Designing a minibinder against a Selenomonadaceae nitroreductase

The binder covers a broad surface of this nitroreductase, made of nonpolar helix faces, a short strand and loops bearing charged side chains. The binder has 67 residues in three helices. All structures and outcomes here come from computation, not from an assay.

Target sequence: MNNLLRNVLTRRSIHSFDTRQIKDEELTEILESGKLISTAVKNQPWHFTVIQNKSVLSKINAKNSEAFLAYGHDLFKDRQSEEPFNFLKNAPTLLIISGKNDIKYAQDAANTVFGSMMLAAEKFGIGSCWTHSLKILFDSQEGKEIVDEISLPPLYTPLCAGVFGYKEAISSPGAVCLNDDIVHIIR

Starting binder: SLREFVKEIIKELERLLESFEKFIDEIKDPELKKRFTEAVIDNASSYLFDAVIEPQGEDLDPRKYVN

Predicted complex (target, then binder):
């Protein structure tokens, strides 16, 4: 068994991001890291979609939750929560990597590009969260409007997605803070 | 079936983790390597919780579904 997988299966992590937007310079460095990765898919030009509009992000999260519940069949009938899944973790930036899906290994190569971006973000203290459940949305009828709105080149499809944001402070739920540069709501 | 659903999610996580292992092995700064490794584990475990554990509303043990 892979050591990373063993750690993943035993860990219960709950994440949330600061809602403050990352700096344009930091976004640029994250994107440049992804653009520099030569992949196993030679000459695959990637397309990067960056979504920082709060209304669009909220719409994507809601639609992703609906698509994921439908994908789950009857598996979720015992679910106790009525809230939509929070796949985006309140992050202020969503990044979608798209490419021509007819090229062999395109999915694995897109995952590698995302890994490079995660590493670049960590160098600036920017957290990330892989949002692979968005593949369910992108492949669904409910996701068609979103895919159309991001105006991909012909024959391009979303392959990988993730969110980026400053890591929220772990402590203090309280109404005690009078000066809050960062608001964390874990509910 | 629940078993098939959970196995597919874990399989997707394995593919993602394999893609990230190369980057982890190439990091020379020990502190950055530790931070990035923890970020990868947290990312994947958070996804597993959201996709599998939270929707069931139960204490499901994902280790039972590893091949």
């Amino acid at each position: 068994m892979n050591n990373l997988l063993r750690n993943v299966l035993t860990r219960r992590s709950i994440h949330s991001f600061d809602t403050r937007q990352i700096k344009d310079e930091e976004l640029t460095e994250i994107l440049e890291s992804g653009k520099l990765i030569s992949t196993a898919v030679k000459n695959q030009p990637w397309h990067f979609t960056v979504i920082q509009n709060k209304s669009v992000l909220s719409k994507i999260n809601a639609k992703n939750s609906e698509a994921f519940l439908a994908y789950g069949h009857d598996l979720f009938k015992d679910r106790q929560s009525e809230e939509p899944f929070n796949f985006l973790k309140n992050a202020p930036t969503l990044l979608i990597i798209s490419g021509k899906n007819d090229i062999k290994y395109a999915q694995d190569a897109a995952n590698t590009v995302f890994g490079s971006m995660m590493l670049a973000a960590e160098k600036f203290g920017i957290g990330s969260c892989w949002t692979h459940s968005l593949k369910i949305l992108f492949d669904s009828q409910e996701g068609k409007e979103i895919v159309d709105e991001i105006s991909l080149p012909p024959l391009y499809t979303p392959l990988c997605a993730g969110v980026f944001g400053y890591k929220e402070a772990i402590s203090s739920p309280g109404a005690v803070c009078l000066n809050d540069d960062i608001v964390h709501i874990i509910r | 079936s629940l078993r098939e659903f959970v196995k597919e999610i874990i399989k997707e996580l394995e593919r993602l983790l394999e893609s990230f292992e190369k980057f982890i092995d190439e990091i020379k700064d020990p502190e950055l390597k530790k931070r990035f490794t923890e970020a990868v584990i947290d990312n994947a475990s958070s996804y597993l919780f959201d996709a599998v554990i939270e929707p069931q509303g139960e204490d499901l043990d994902p280790r039972k579904y590893v091949n």

Each design mutates the parent sequence, meaning the best binder so far, and is compared with it.

The first design is F23W, in the first helix, where the phenylalanine lies against target T112, G115 and S116. Predicted binding strength seems about level with the parent sequence, which is kept. Tryptophan touches target I37 and T112 but leaves G115 and S116, apparently trading one patch for another.

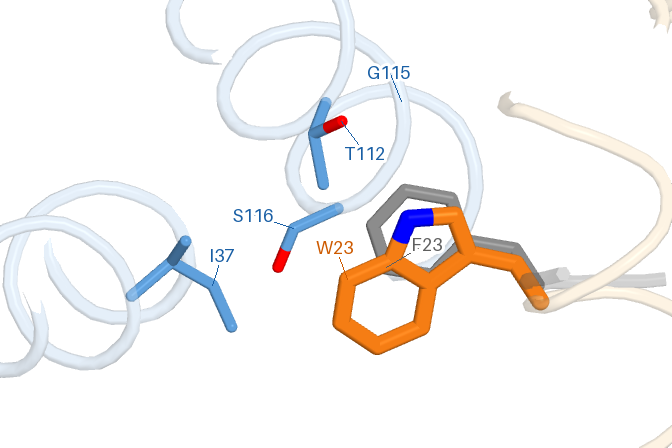
F23W with target I37, T112, G115 and S116, showing the old side chain in gray, the new in orange and target residues in blue. Dashes in these pictures mark polar contacts in a single prediction; the text follows the consensus of the predictions, so the two can differ.

F49Y alters a second-helix ring resting on target R12. The likely effect is stronger predicted binding, and the mutation is carried forward. Tyrosine keeps R12 and adds target I14 and P173. Its slightly longer, polar-tipped ring may suit these loops better.

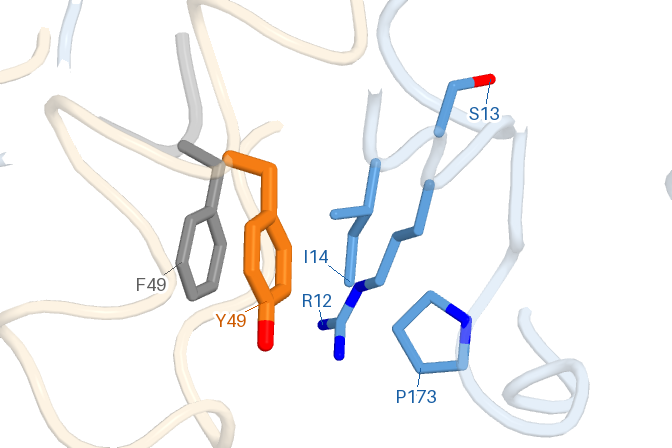
F49Y with target R12, S13, I14 and P173.

D42L replaces a second-helix aspartate that forms a salt bridge with target R11 and a hydrogen bond with S13. This variant is predicted to bind less strongly than the parent sequence and is dropped. Leucine touches only target H15. It can supply neither charge nor hydrogen bonds, which probably explains the loss.

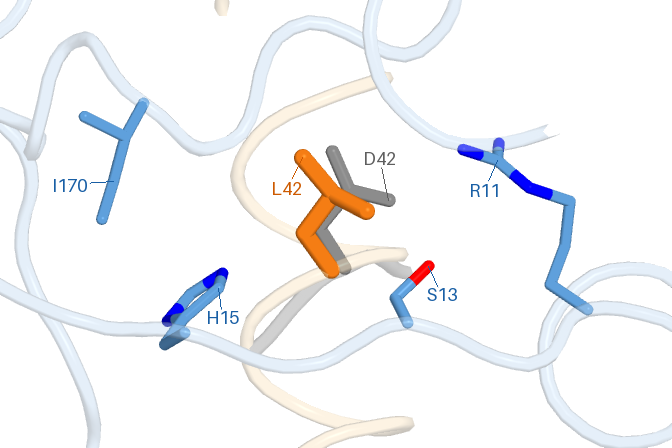
D42L with target R11, S13, H15 and I170.

In I41W+P62I, the second-helix isoleucine packs against target L4, N7, V8 and R11, and the third-helix proline against L9. Should the pair be adopted, the target is expected to be held more weakly, so the parent sequence stays. I62 retains target L9, but W41 loses V8, and binder E38 loses its salt bridge to R11. Tryptophan may be too bulky here, though neither mutation is tested alone.

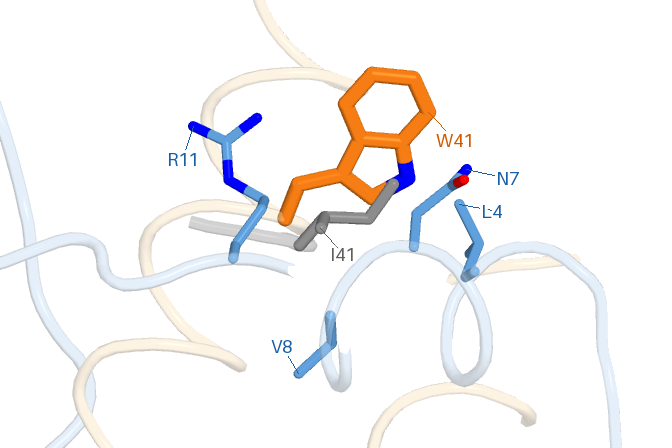
I41W with target L4, N7, V8 and R11.

Next comes N43A+I53L+L60S+R63I. Binder N43 hydrogen bonds to the backbone of target S128, C129 and W130, I53 and the loop residue L60 contact target R12, and R63 touches L9. Computed binding strength seems lower than for the parent sequence, and the set is discarded. All the new residues make faint or unsteady contact. Alanine cannot replace asparagine's bonds to the strand, a plausible cause among several.

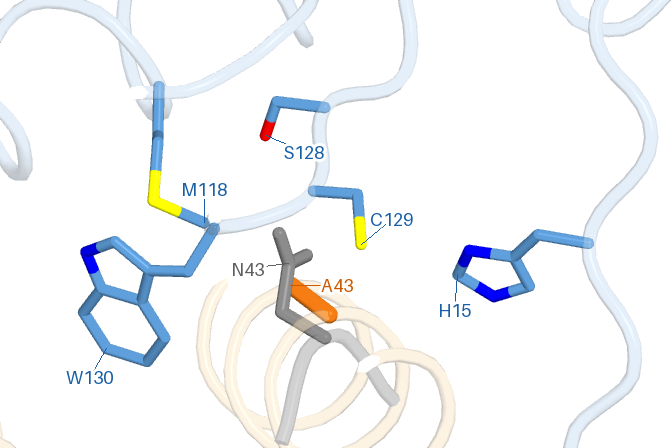
N43A with target H15, M118, S128, C129 and W130.

A39R+R63M changes a second-helix alanine that grazes target M118 and E122, and the third-helix arginine on target L9. The likely effect is that predicted binding gets stronger, and both mutations are kept. R39 forms a salt bridge with target E122, despite the like charge of K167 nearby, while M63 spreads over target M1, L9 and T10. Either the charge pairing or the wider packing could be responsible.

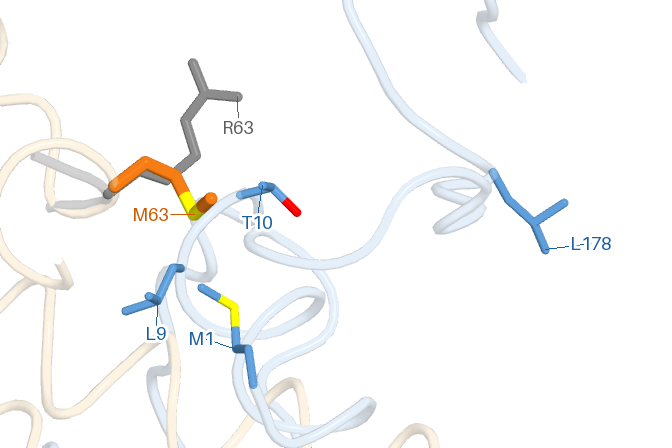
R63M with target M1, L9, T10 and L178.

F36Y+Q56L lies in the second helix, where F36 contacts target G115, M118 and L119, and Q56 only brushes L75 and F76. The variant is modelled as binding more strongly and becomes the parent sequence. Y36 keeps M118 and L119 and hydrogen bonds to the target backbone at G115, while L56 settles onto L75 and F76. Both look like good chemical matches, but their contributions cannot be separated.

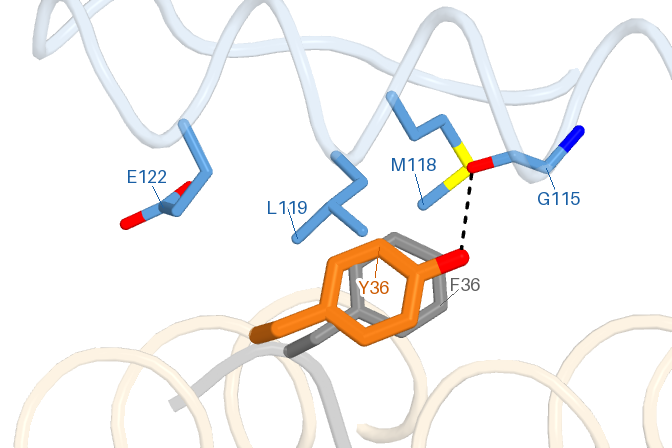
F36Y with target G115, M118, L119 and E122.

In F20S+A44W+S45D+D50I, the first-helix F20 covers target F114, G115 and M118. On the second helix, A44 touches target V8, S45 contacts V8, R11 and S13, and D50 pairs with K89 beside F87. Adopting these would leave the target held far more weakly in the prediction, so none is kept. W44 reaches target W130 and H132, and D45 bonds to the backbone of R12 and S13. However, S20 leaves its nonpolar patch and I50 cannot form a salt bridge, losses that probably outweigh the additions.

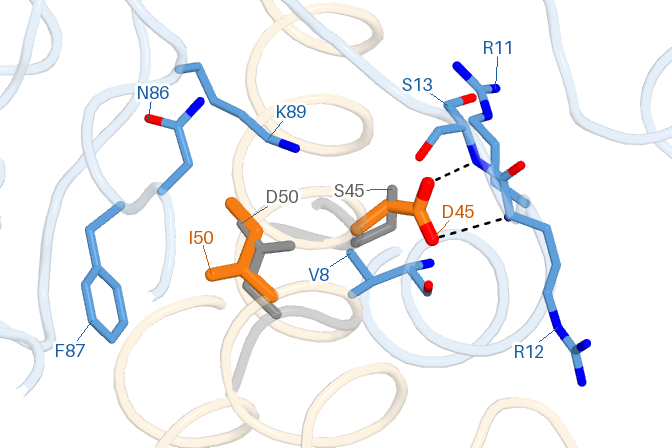
S45D and D50I with target V8, R11, R12, S13, N86, F87 and K89.

F5Y+S46N+E54L+M63I spans all three helices. Binder F5 lies on target Y71, L75 and F76, S46 touches S13 and H15 and bonds to K89, E54 pairs with R79, and M63 covers M1, L9 and T10. Predicted binding strength seems higher than for the parent sequence, and all four carry forward. Y5 retains target L75 and F76, N46 keeps the K89 bond and adds C129, and I63 holds only L9. L54 packs against target F85 and bonds to R79 through backbone. With contacts both lost and gained, the cause is unclear.

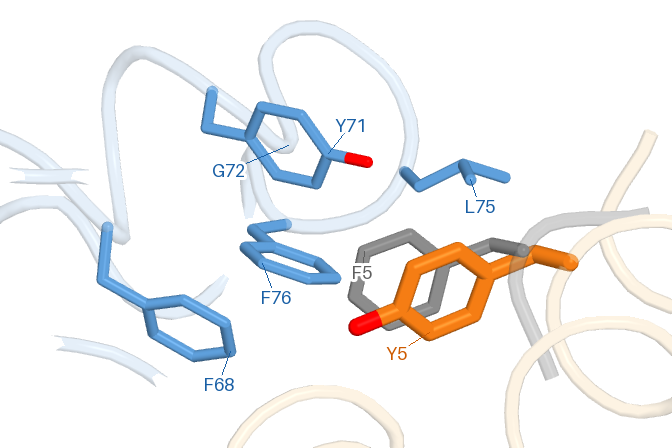
F5Y with target F68, Y71, G72, L75 and F76.

F20Q+N46D replaces the ring on target F114, G115, M118 and W130, and the asparagine that bonds to K89 and touches C129. The likely effect is much weaker predicted binding, and the parent sequence stands. Q20 retains only target W130, and D46 bonds to H15 instead of K89. A polar amide is probably a poor cover for the nonpolar patch, though D46 may also contribute.

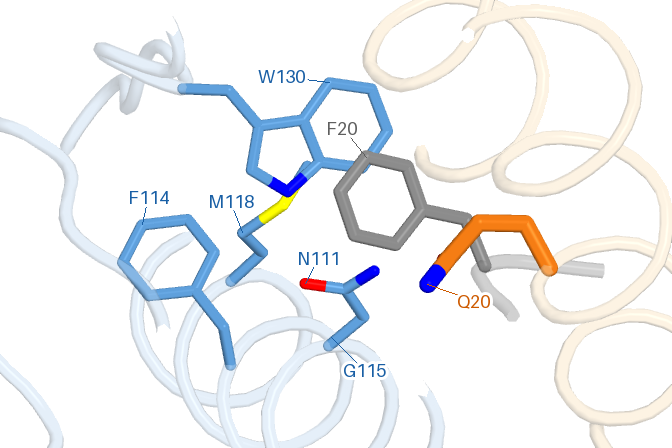
F20Q with target N111, F114, G115, M118 and W130.

In L17D+L32Q+E38A+A44I, binder L17 sits on target L4, L5 and V8, L32 on L119, E122 and K123, and A44 on V8, while E38 pairs with R11. The variant is predicted to bind far less strongly and is set aside. The model cannot place it reliably, so its contacts are unknown. Putting a charge among nonpolar residues and removing a salt bridge are possible causes.

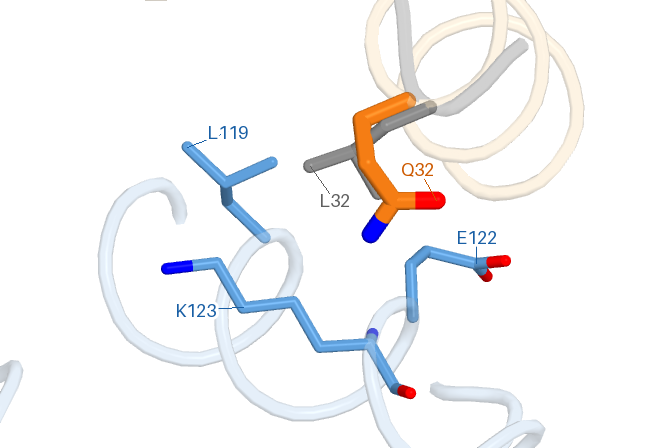
L32Q, overlaid on the parent sequence's pose, with target L119, E122 and K123.

A51M lengthens a second-helix alanine that touches target H132. Should it be adopted, the target is expected to be held much more weakly, so alanine stays. Methionine contacts target F68 and S133 instead, and binder N46 loses its bond to K89. The longer side chain may not fit without shifting the helix.

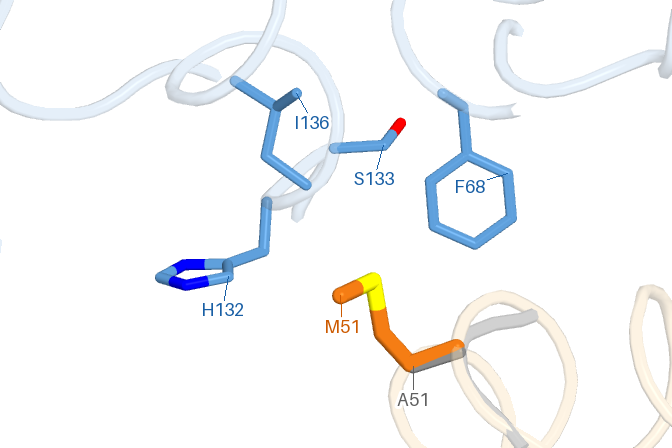
A51M with target F68, H132, S133 and I136.

N46D+A51M combines mutations at the asparagine contacting target K89 and C129 and the alanine against H132. Computed binding strength seems far below that of the parent sequence, which remains. D46 touches target H15 and K89 without a hydrogen bond, and M51 again meets F68 and S133. A51M alone is enough for a large predicted loss, so this says little about aspartate except that it offers no rescue.

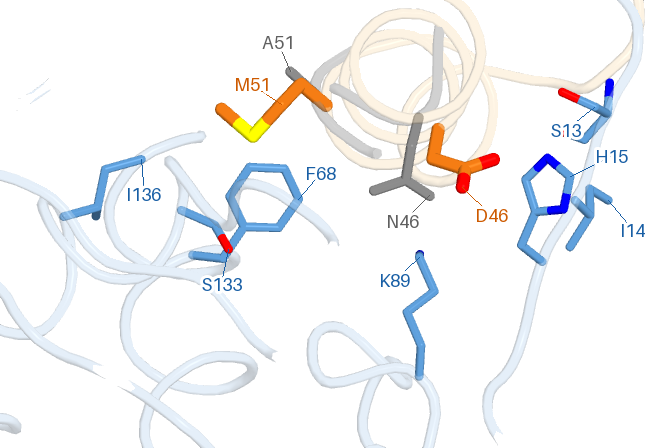
N46D and A51M with target S13, I14, H15, F68, K89, S133 and I136.

In F23W+Y36N, binder F23 contacts target I37, T112, G115 and S116, while Y36 bonds to G115 and packs against M118 and L119. The likely effect is far weaker predicted binding, and the pair is dropped. W23 keeps target T112 and G115, but N36 merely grazes L119. Since F23W was neutral in an earlier background, losing the tyrosine is the likelier cause.

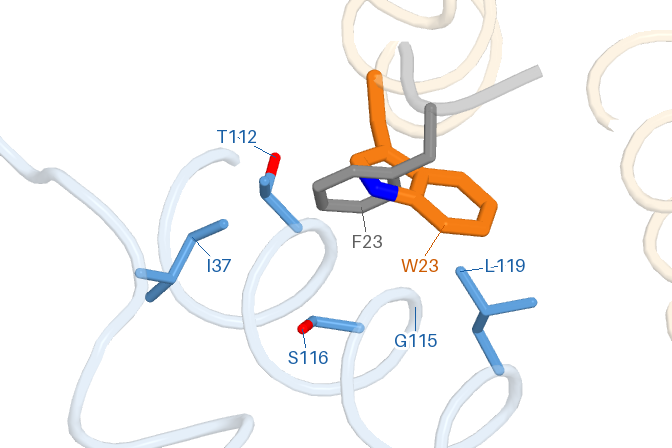
F23W with target I37, T112, G115, S116 and L119.

F20G+R39Q removes the ring on target F114, G115, M118 and W130, and the arginine that touches M118 and pairs with E122. The variant is modelled as binding much less strongly and is not kept. Q39 retains target M118 and bonds to K167 and the S128 backbone, but the salt bridge is gone. G20 makes no lasting contact, and glycine may also destabilize the helix.

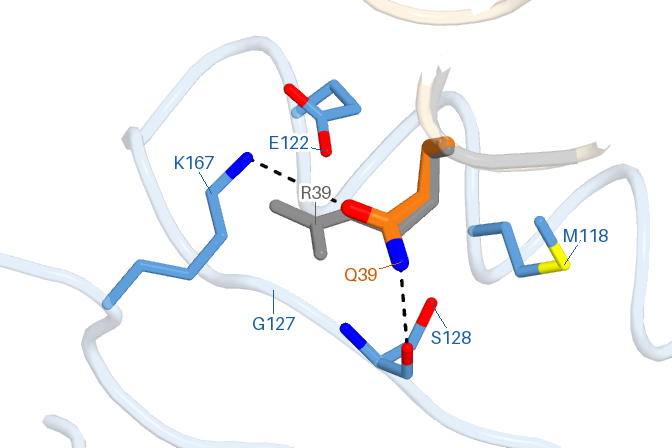
R39Q with target M118, E122, G127, S128 and K167.

The best design overall is F5Y+F36Y+A39R+S46N+F49Y+E54L+Q56L+R63I relative to the start. It is predicted to bind far more strongly than the starting binder, with a confidently modelled interface.

Final binder: SLREYVKEIIKELERLLESFEKFIDEIKDPELKKRYTERVIDNASNYLYDAVILPLGEDLDPIKYVN

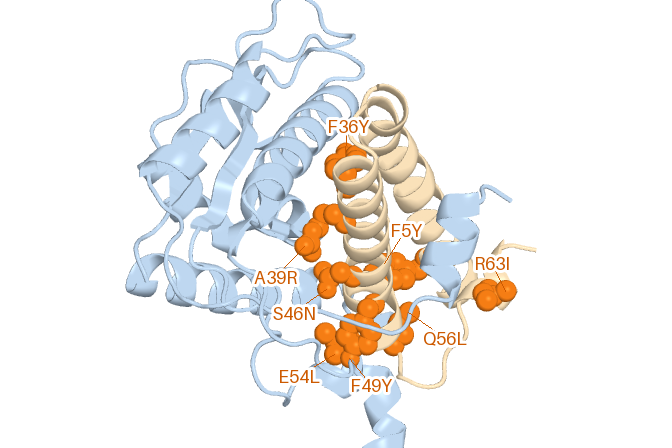
The final complex, with the target in pale blue, the binder in pale orange and side chains that differ from the start as orange spheres.

The predictions favor aromatic residues at binder positions 20, 23 and 36, covering the target helix around G115 and M118. Every design that replaces F20 fares much worse, although each carries other mutations. Binder L17 and I41 supply aliphatic packing around target L4 and V8, and Y5 and L56 cover target L75 and F76. Tyrosine is favored over phenylalanine at binder position 49.

The polar parts of the target appear to want matching partners: binder E38 and D42 for target R11, R39 for E122, N46 and D50 for K89, and N43 for the strand backbone. The single mutations give the firmest guidance, favoring aspartate over leucine at 42 and small alanine over methionine at 51. More tentatively, the predictions favor avoiding small or polar replacements at 17, 20 and 36, and extra bulk at 41.